Mutational analysis of a nanobody designed against an EthD domain-containing protein

The target was an EthD domain-containing protein from an Acidobacteriota bacterium: MCYNHEKNNGGNIMYVIRNVFKCKPGKAKAAIDKFKAAHALMSDMNLGERILVDEVASFWTVVVEVTVDDLAAFGQAMQDRGSREDVQSAMSGYMDLVDSGYREVFRVA

The starting nanobody, numbered sequentially rather than by an antibody scheme, was: EVQLVESGGGVVQPGGSLRLSCVASRISVSTVHVAWYRQTPGNQRDWLATILAPGFIEYADSVKGRFTVSRDNAKNTVYLQMNSLRPEDTALYYCRDMRDSYWGQGTLVTVSS

Predicted starting complex, target first:
Amino acid sequence: MCYNHEKNNGGNIMYVIRNVFKCKPGKAKAAIDKFKAAHALMSDMNLGERILVDEVASFWTVVVEVTVDDLAAFGQAMQDRGSREDVQSAMSGYMDLVDSGYREVFRVA
Amino acid sequence: EVQLVESGGGVVQPGGSLRLSCVASRISVSTVHVAWYRQTPGNQRDWLATILAPGFIEYADSVKGRFTVSRDNAKNTVYLQMNSLRPEDTALYYCRDMRDSYWGQGTLVTVSS
């Protein structure tokens, strides 16, 4: 269940990271395309991400969800990738698509 | 309640450098999307750069290559490193949690020859 497809994580603490993006009207698909492009450049991480959109929720909400077993290591790896020029280029223009957002982290009970 | 506070502004000569800080309180800076803006009198605030909670970074074309955003989770701070400063960079600088619509007091940067 971790993003690296580790076997048998039954004894390990797992965390679900939800990155919530509140997109501008009609811009959710374009935002998803950018997130997918950026994630493809980080394929070595085996993110295993799930991208959710509002079904019955605030309009134009995109959630990118990842399950991990080490918050600090994952956070550092993502921050390092986010500084790369190719990832920045893939994400270029997201400010025209996204109004706001936040991040939530849950521990799997 | 104000959760992000800008600081580090000052007077610098053209070509100089300055690092601005955006210090979070009562929230973890890693749980928010943070954007930097600047404003000159009589004008709208201009977006400069954003670091999203997962760590993705984007820059406005006007500052790309000169400004760098970074985040130090241990100090609960987002930084804006400004290099090769020009007189047109003179402005009041703001950081904003993208969940909120309010603005802080800002930090003044003056680039003068």
């Amino acid at each position: 269940m971790c993003y690296n497809h580790e076997k048998n994580n039954g004894g390990n603490i797992m965390y679900v990271i939800r990155n919530v993006f509140k997109c501008k009207p009609g811009k959710a698909k374009a935002a998803i395309d950018k997130f997918k492009a950026a994630h493809a450049l980080m394929s070595d991480m085996n993110l295993g991400e799930r991208i959710l959109v509002d079904e019955v929720a605030s309009f134009w909400t995109v959630v990118v969800e990842v399950t991990v077993d080490d918050l600090a290591a994952f956070g550092q790896a993502m921050q390092d990738r986010g500084s790369r020029e190719d990832v920045q280029s893939a994400m270029s223009g997201y400010m025209d698509l996204v109004d706001s957002g936040y991040r939530e982290v849950f521990r799997v009970a | 309640e104000v959760q992000l506070v800008e600081s580090g502004g000052g007077v610098v000569q053209p070509g100089g450098s300055l690092r601005l800080s955006c210090v979070a309180s009562r929230i973890s800076v890693s749980t928010v999307h943070v954007a930097w803006y600047r404003q000159t009198p009589g004008n709208q605030r201009d977006w400069l750069a954003t670091i999203l909670a997962p760590g993705f970074i984007e820059y406005a074309d006007s500052v790309k290559g000169r400004f760098t955003v970074s985040r130090d989770n241990a100090k609960n701070t987002v930084y804006l490193q400004m290099n090769s400063l020009r007189p047109e960079d003179t402005a009041l600088y703001y950081c904003r949690d993208m969940r909120d619509s309010y603005w802080g007091q800002g930090t003044l940067v003056t680039v003068s020859s």

All structures and binding outcomes described here were computed, not measured.

(1) The first mutant was Thr31Leu + His33Asp + Glu58Asp. Its predicted affinity rose above that of the starting nanobody, which lacked a reliable pose, and it became the reference, the best design so far. Leu31 paired backbones with target Arg103, Asp33 hydrogen-bonded to target Tyr94 and Gly101, and Asp58 bonded to the target backbone from Gly93 to Met95. Carboxylates suit exposed loop amides, although no mutation could be credited individually.

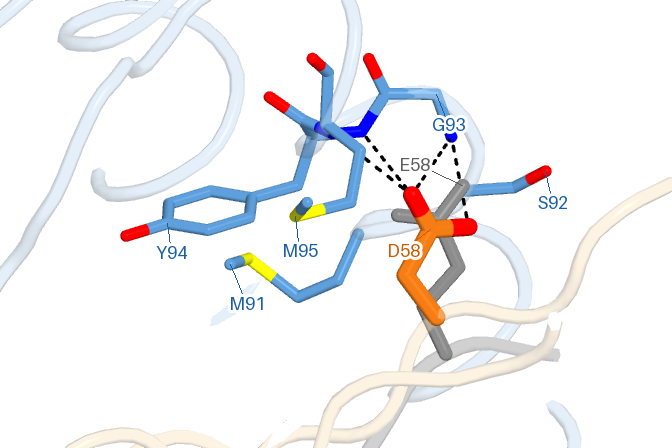
Glu58Asp beside target Met91 to Met95, with the old side chain gray, the new one orange and target residues blue. Throughout, dashed lines are the polar contacts of just the one model drawn; the discussion ignores those that don't recur across predictions.

(2) Ile57Leu rendered the nanobody a more potent predicted binder and was retained. In CDR2, isoleucine had only grazed target Gln88 and Met91, whereas leucine rested against target Ser83 and Gln88. Branching farther from the backbone may have suited this helical surface. Binder Asp33 also gained a backbone bond to target Gly101.

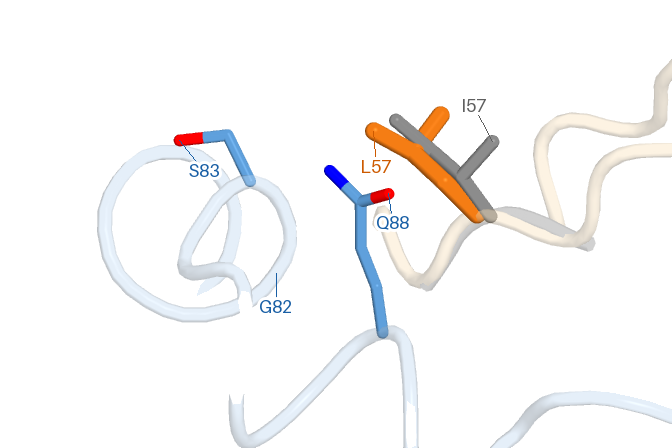
Ile57Leu with target Gly82, Ser83 and Gln88.

(3) Owing to Leu31Val + Ala53Glu + Leu57Pro + Met98Ile, the modelled complex weakened greatly, and the reference stood. The original residues had contacted target Arg103, Tyr102, Gln88 and Met95, among others, but no dependable pose remained. Proline's rigidity or the added charge may have disturbed CDR2.

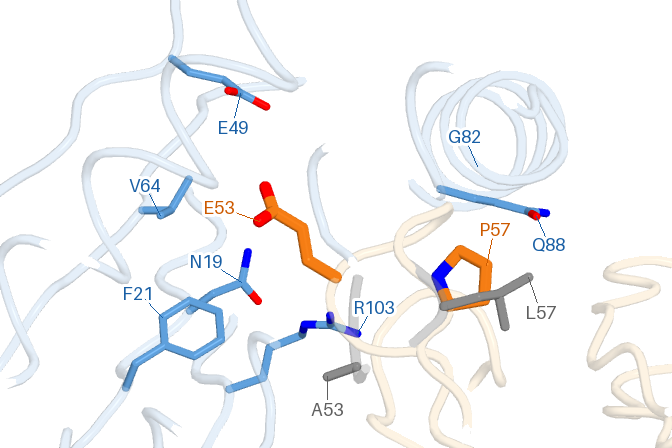
Ala53Glu + Leu57Pro with target residues including Phe21, Gln88 and Arg103.

(4) With Met98Gly, predicted affinity fell far below that of the reference. The CDR3 methionine had lain against target Met95 and Ser100, and the mutant could not be placed reliably. In this sequence background, apparently nothing compensated for the lost packing.

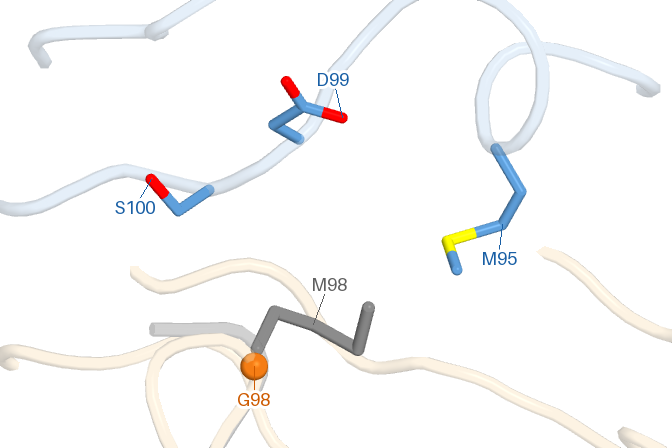
Met98Gly with target Met95, Asp99 and Ser100.

(5) Phe56Trp made the nanobody a far less potent predicted binder, without a settled pose. In CDR2, phenylalanine had nestled among target Ala38, Met42, Met78, Val87 and Met91. This hydrophobic pocket between helices probably could not accommodate the larger indole.

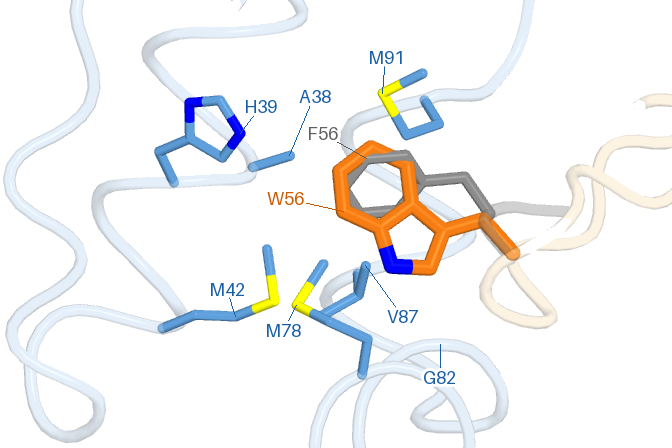
Phe56Trp with target residues including Ala38, Met42, Met78 and Val87.

(6) Following Val32Leu + Thr50Ser + Phe56Ile + Leu57Tyr, the computed complex weakened sharply and lost its defined arrangement. Val32 had made little contact, but Thr50 had met target Met95, and Leu57 target Ser83 and Gln88. Removing the aromatic ring from the pocket was one plausible cause among the four.

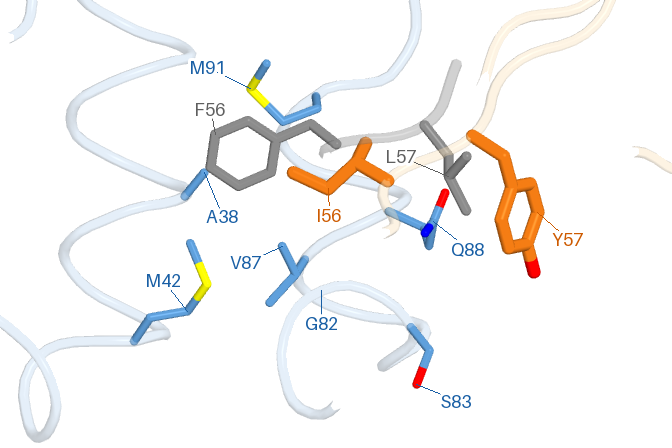
Phe56Ile + Leu57Tyr with target residues including Met42, Gln88 and Met91.

(7) The next mutant was Leu52Trp + Phe56Met + Asp58Trp. Predicted affinity was about unchanged, and the reference was kept. In a shifted pose, Trp52 reached target Phe21 and Met91 and hydrogen-bonded to target Tyr94, while Trp58 covered target Val87, Gln88, Met91 and Tyr94. This packing perhaps offset the loss of Asp58's hydrogen bonds and of most pocket contacts, since Met56 retained only target Met78.

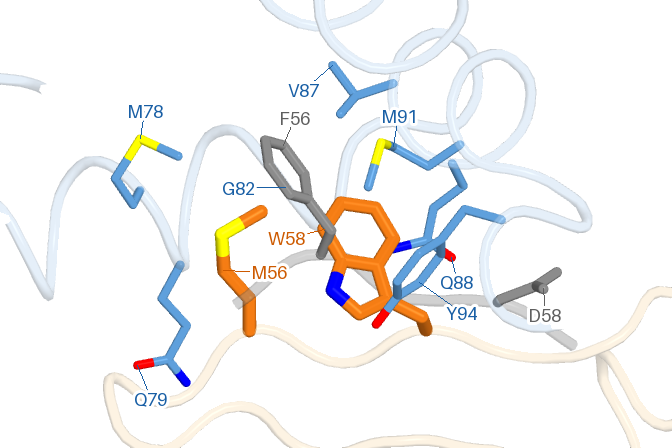
Phe56Met + Asp58Trp with target residues including Met78, Val87 and Tyr94.

(8) Leu52Ile rendered predicted binding far stronger and was carried forward. Both isomers leaned on target Tyr94, and neighbouring binder Ala53 gained packing against target Arg103. The β-branched side chain may have shaped CDR2 favourably, but the contacts did not explain so large a gain.

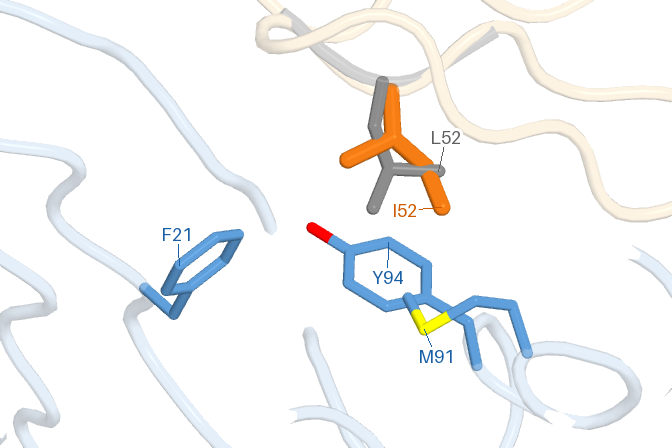
Leu52Ile with target Phe21, Met91 and Tyr94.

(9) Owing to Leu31Ser + Ala53Leu + Gly55Thr + Phe56Tyr, the modelled complex weakened. Leu53 nevertheless reached target Phe21, Thr55 bonded to the backbone of target Met78, and Tyr56 bonded to target His39. Losses may have outweighed these additions: position 31 no longer packed against target Arg103, binder Asp33 lost a bond to target Gly101, and binder Met98 left target Ser100.

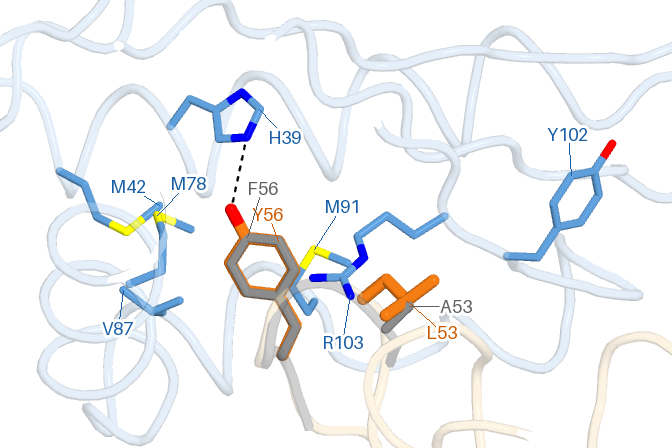
Ala53Leu + Phe56Tyr with target residues including His39, Tyr102 and Arg103.

(10) For Asp33Trp + Thr50Ile + Gly55Arg + Leu57Ile, predicted affinity was greatly lowered, and no credible pose emerged. In CDR1, Asp33 had linked target Tyr94 and Gly101 through hydrogen bonds that a bulky indole was unlikely to reproduce. The mutant also reversed the earlier favourable mutation at position 57.

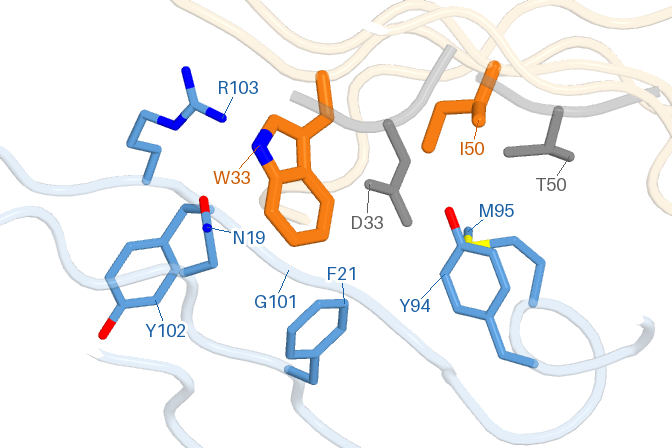
Asp33Trp + Thr50Ile with target residues including Tyr94, Met95 and Gly101.

(11) Phe56Asn left the nanobody a much less potent predicted binder. The small polar amide, presumably ill suited to the hydrophobic pocket, merely brushed target Gly82. The pose shifted, and binder Asp33 gained a salt bridge to target Arg103 but lost its bond to target Tyr94.

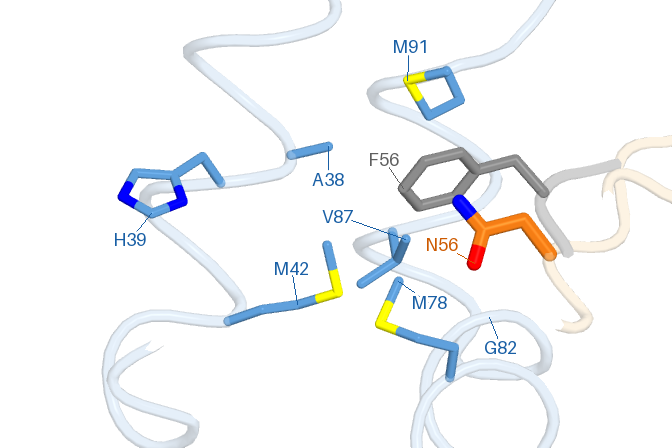
Phe56Asn with target residues including Met42, Met78 and Gly82.

(12) As a result of Ile52Val, the computed complex weakened severely and its geometry became uncertain. Valine kept the β-branch but was one carbon smaller, suggesting that reach toward target Tyr94 mattered as well as branching.

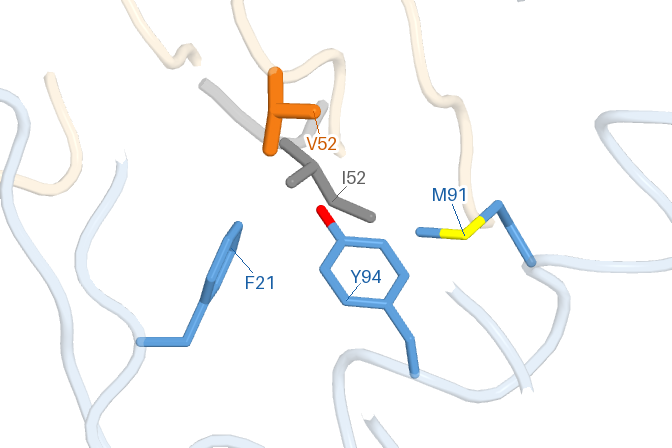
Ile52Val with target Phe21, Met91 and Tyr94.

(13) Next came Leu31Tyr + Asp33Ala + Asp58Arg. Predicted affinity dropped far below that of the reference, with no reliable pose. Both carboxylates that had bonded around target Tyr94 were removed, and arginine was probably a poor partner for the loop amides. The effect of tyrosine beside target Arg103 could not be separated.

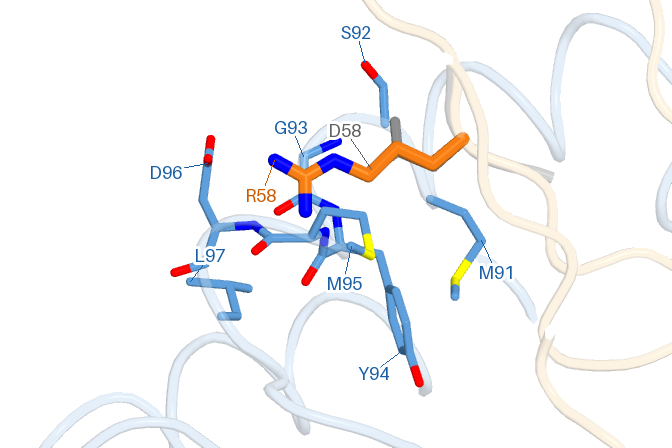
Asp58Arg, laid onto the reference pose, with target Met91 to Leu97.

(14) Met98Tyr rendered predicted binding far weaker and the pose indeterminate. The flexible methionine had rested on target Ser100, where a rigid aromatic ring may have been difficult to fit.

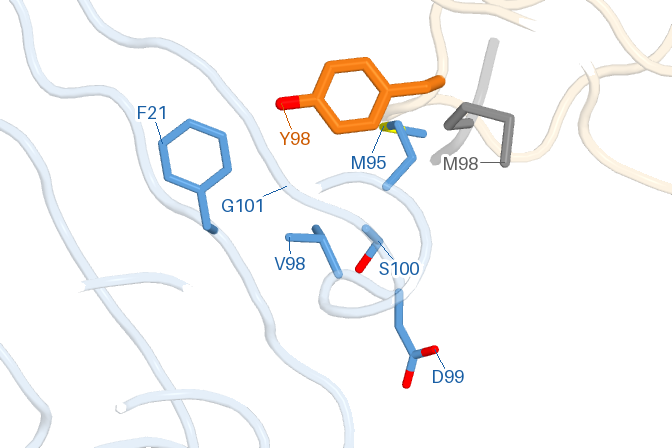
Met98Tyr with target residues including Met95, Ser100 and Gly101.

(15) Owing to Pro54Thr + Gly55Ala + Tyr59Trp, the modelled complex weakened greatly and had no clear arrangement. These CDR2 residues had only skimmed the target, around its Met78, Gln79 and Gln88, so lost contacts explained little. The loop may have needed the backbone freedom of Gly55.

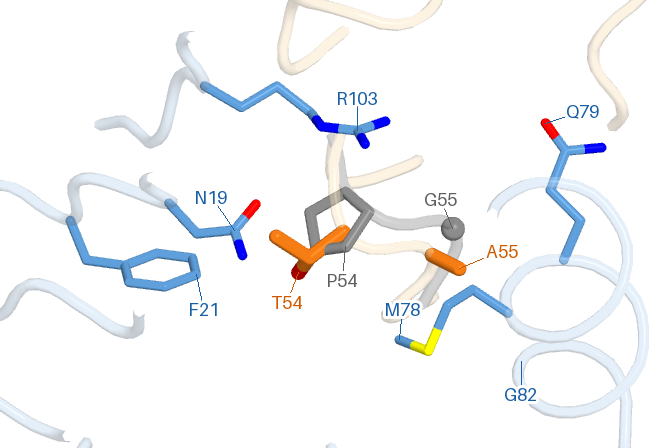
Pro54Thr + Gly55Ala, laid onto the reference pose, with target residues including Met78, Gln79 and Gly82.

(16) With Pro54Ser + Met98Gly + Arg99Lys + Ser101Gly, predicted affinity was raised, and all four mutations entered the reference. Gly98 paired backbones with target Gly101, while Lys99 kept the packing on target Tyr102 and added a backbone hydrogen bond to target Ser100. Binder Ser54 and Gly101 made little or no contact. Because Met98Gly alone had been damaging, the accompanying mutations or the intervening Leu52Ile probably helped CDR3 settle along the target strand.

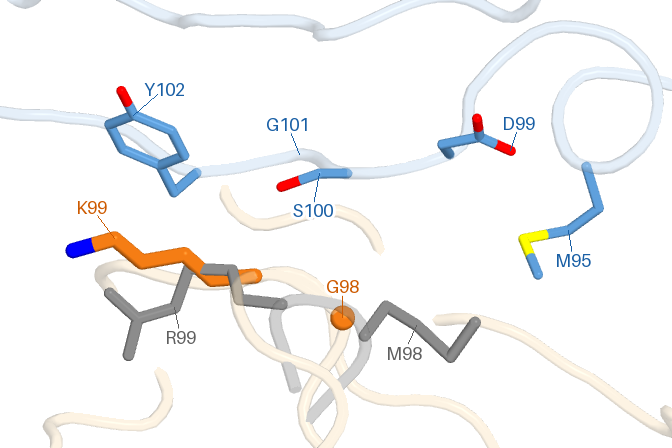
Met98Gly + Arg99Lys with target Met95 and Asp99 to Tyr102.

(17) Ile52Pro made the nanobody a far less potent predicted binder that could not be positioned with confidence. Proline probably both sacrificed isoleucine's packing against target Tyr94 and distorted the CDR2 backbone.

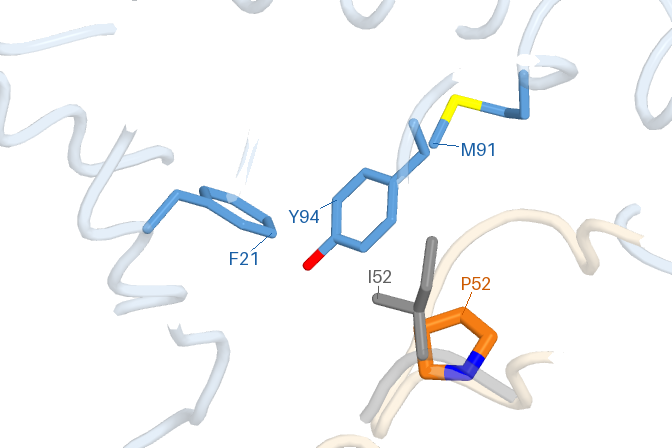
Ile52Pro, laid onto the reference pose, with target Phe21, Met91 and Tyr94.

(18) Following Gly55Ile + Gly98Ser + Lys99Leu, the computed complex weakened greatly and adopted a different pose. CDR3 lost its bonds to target Ser100 and Gly101, Leu99 moved to target Arg81 and Met91, and Ile55 met target Leu71. The new packing seemingly could not replace the strand pairing.

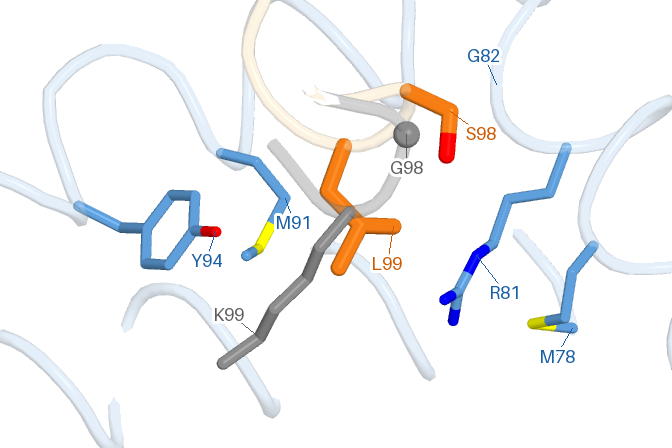
Gly98Ser + Lys99Leu, with the reference laid onto the mutant's pose, beside target residues including Arg81, Gly82 and Met91.

(19) For Ser30Gly, predicted affinity was neither appreciably raised nor lowered, and serine was kept. This CDR1 position bonded to target Arg103 through its backbone in both designs, which probably made the side chain dispensable.

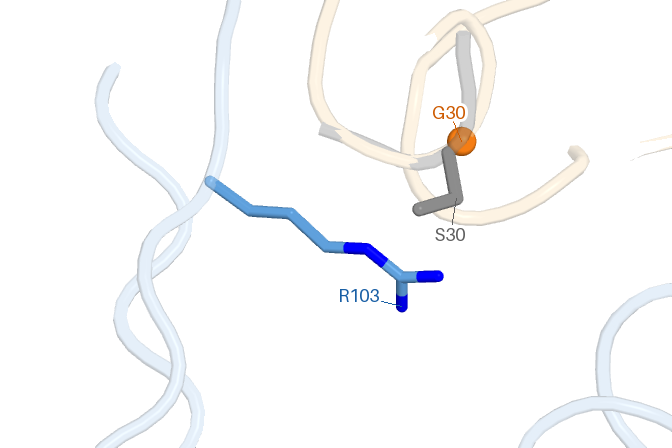
Ser30Gly with target Arg103.

The best design overall was mutant 16, which carried Thr31Leu + His33Asp + Leu52Ile + Pro54Ser + Ile57Leu + Glu58Asp + Met98Gly + Arg99Lys + Ser101Gly. It had a confidently modelled interface and far better predicted binding than the starting nanobody.

Its sequence was: EVQLVESGGGVVQPGGSLRLSCVASRISVSLVDVAWYRQTPGNQRDWLATIIASGFLDYADSVKGRFTVSRDNAKNTVYLQMNSLRPEDTALYYCRDGKDGYWGQGTLVTVSS

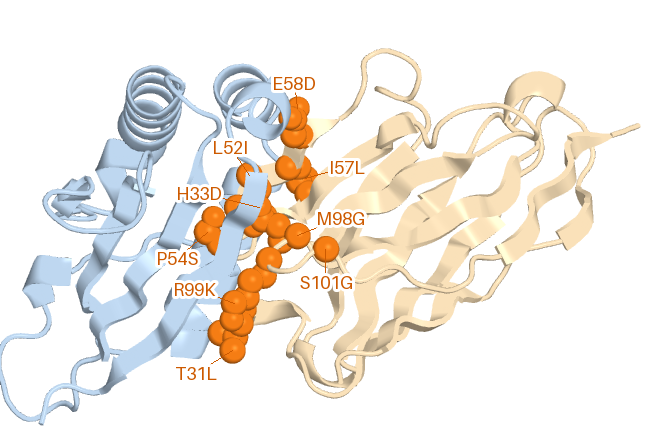
The final complex, with the target pale blue, the binder pale orange and side chains differing from the start as orange spheres.

Taken together, the predictions favoured closely fitted hydrophobic side chains in CDR2: Phe56 in the target's methionine-rich pocket, Ile52 against target Tyr94, and Leu57 against target Gln88. They also favoured short carboxylates, with Asp33 linking target Tyr94 and Gly101 and Asp58 holding the target backbone from Gly93 to Met95. The target strand from Ser100 to Arg103 was engaged largely through backbone hydrogen bonds from binder positions 30, 31, 33, 98 and 99, with glycine at 98 favoured only in combination with other mutations.

The predictions argued against tryptophan or asparagine at binder position 56, valine or proline at 52, and tyrosine at 98. Every mutant that replaced Asp33 or Gly55 also fared worse, although neither was changed alone. Extra contacts were not sufficient, and the favoured designs filled the pocket while preserving hydrogen bonds to the target's loop and strand.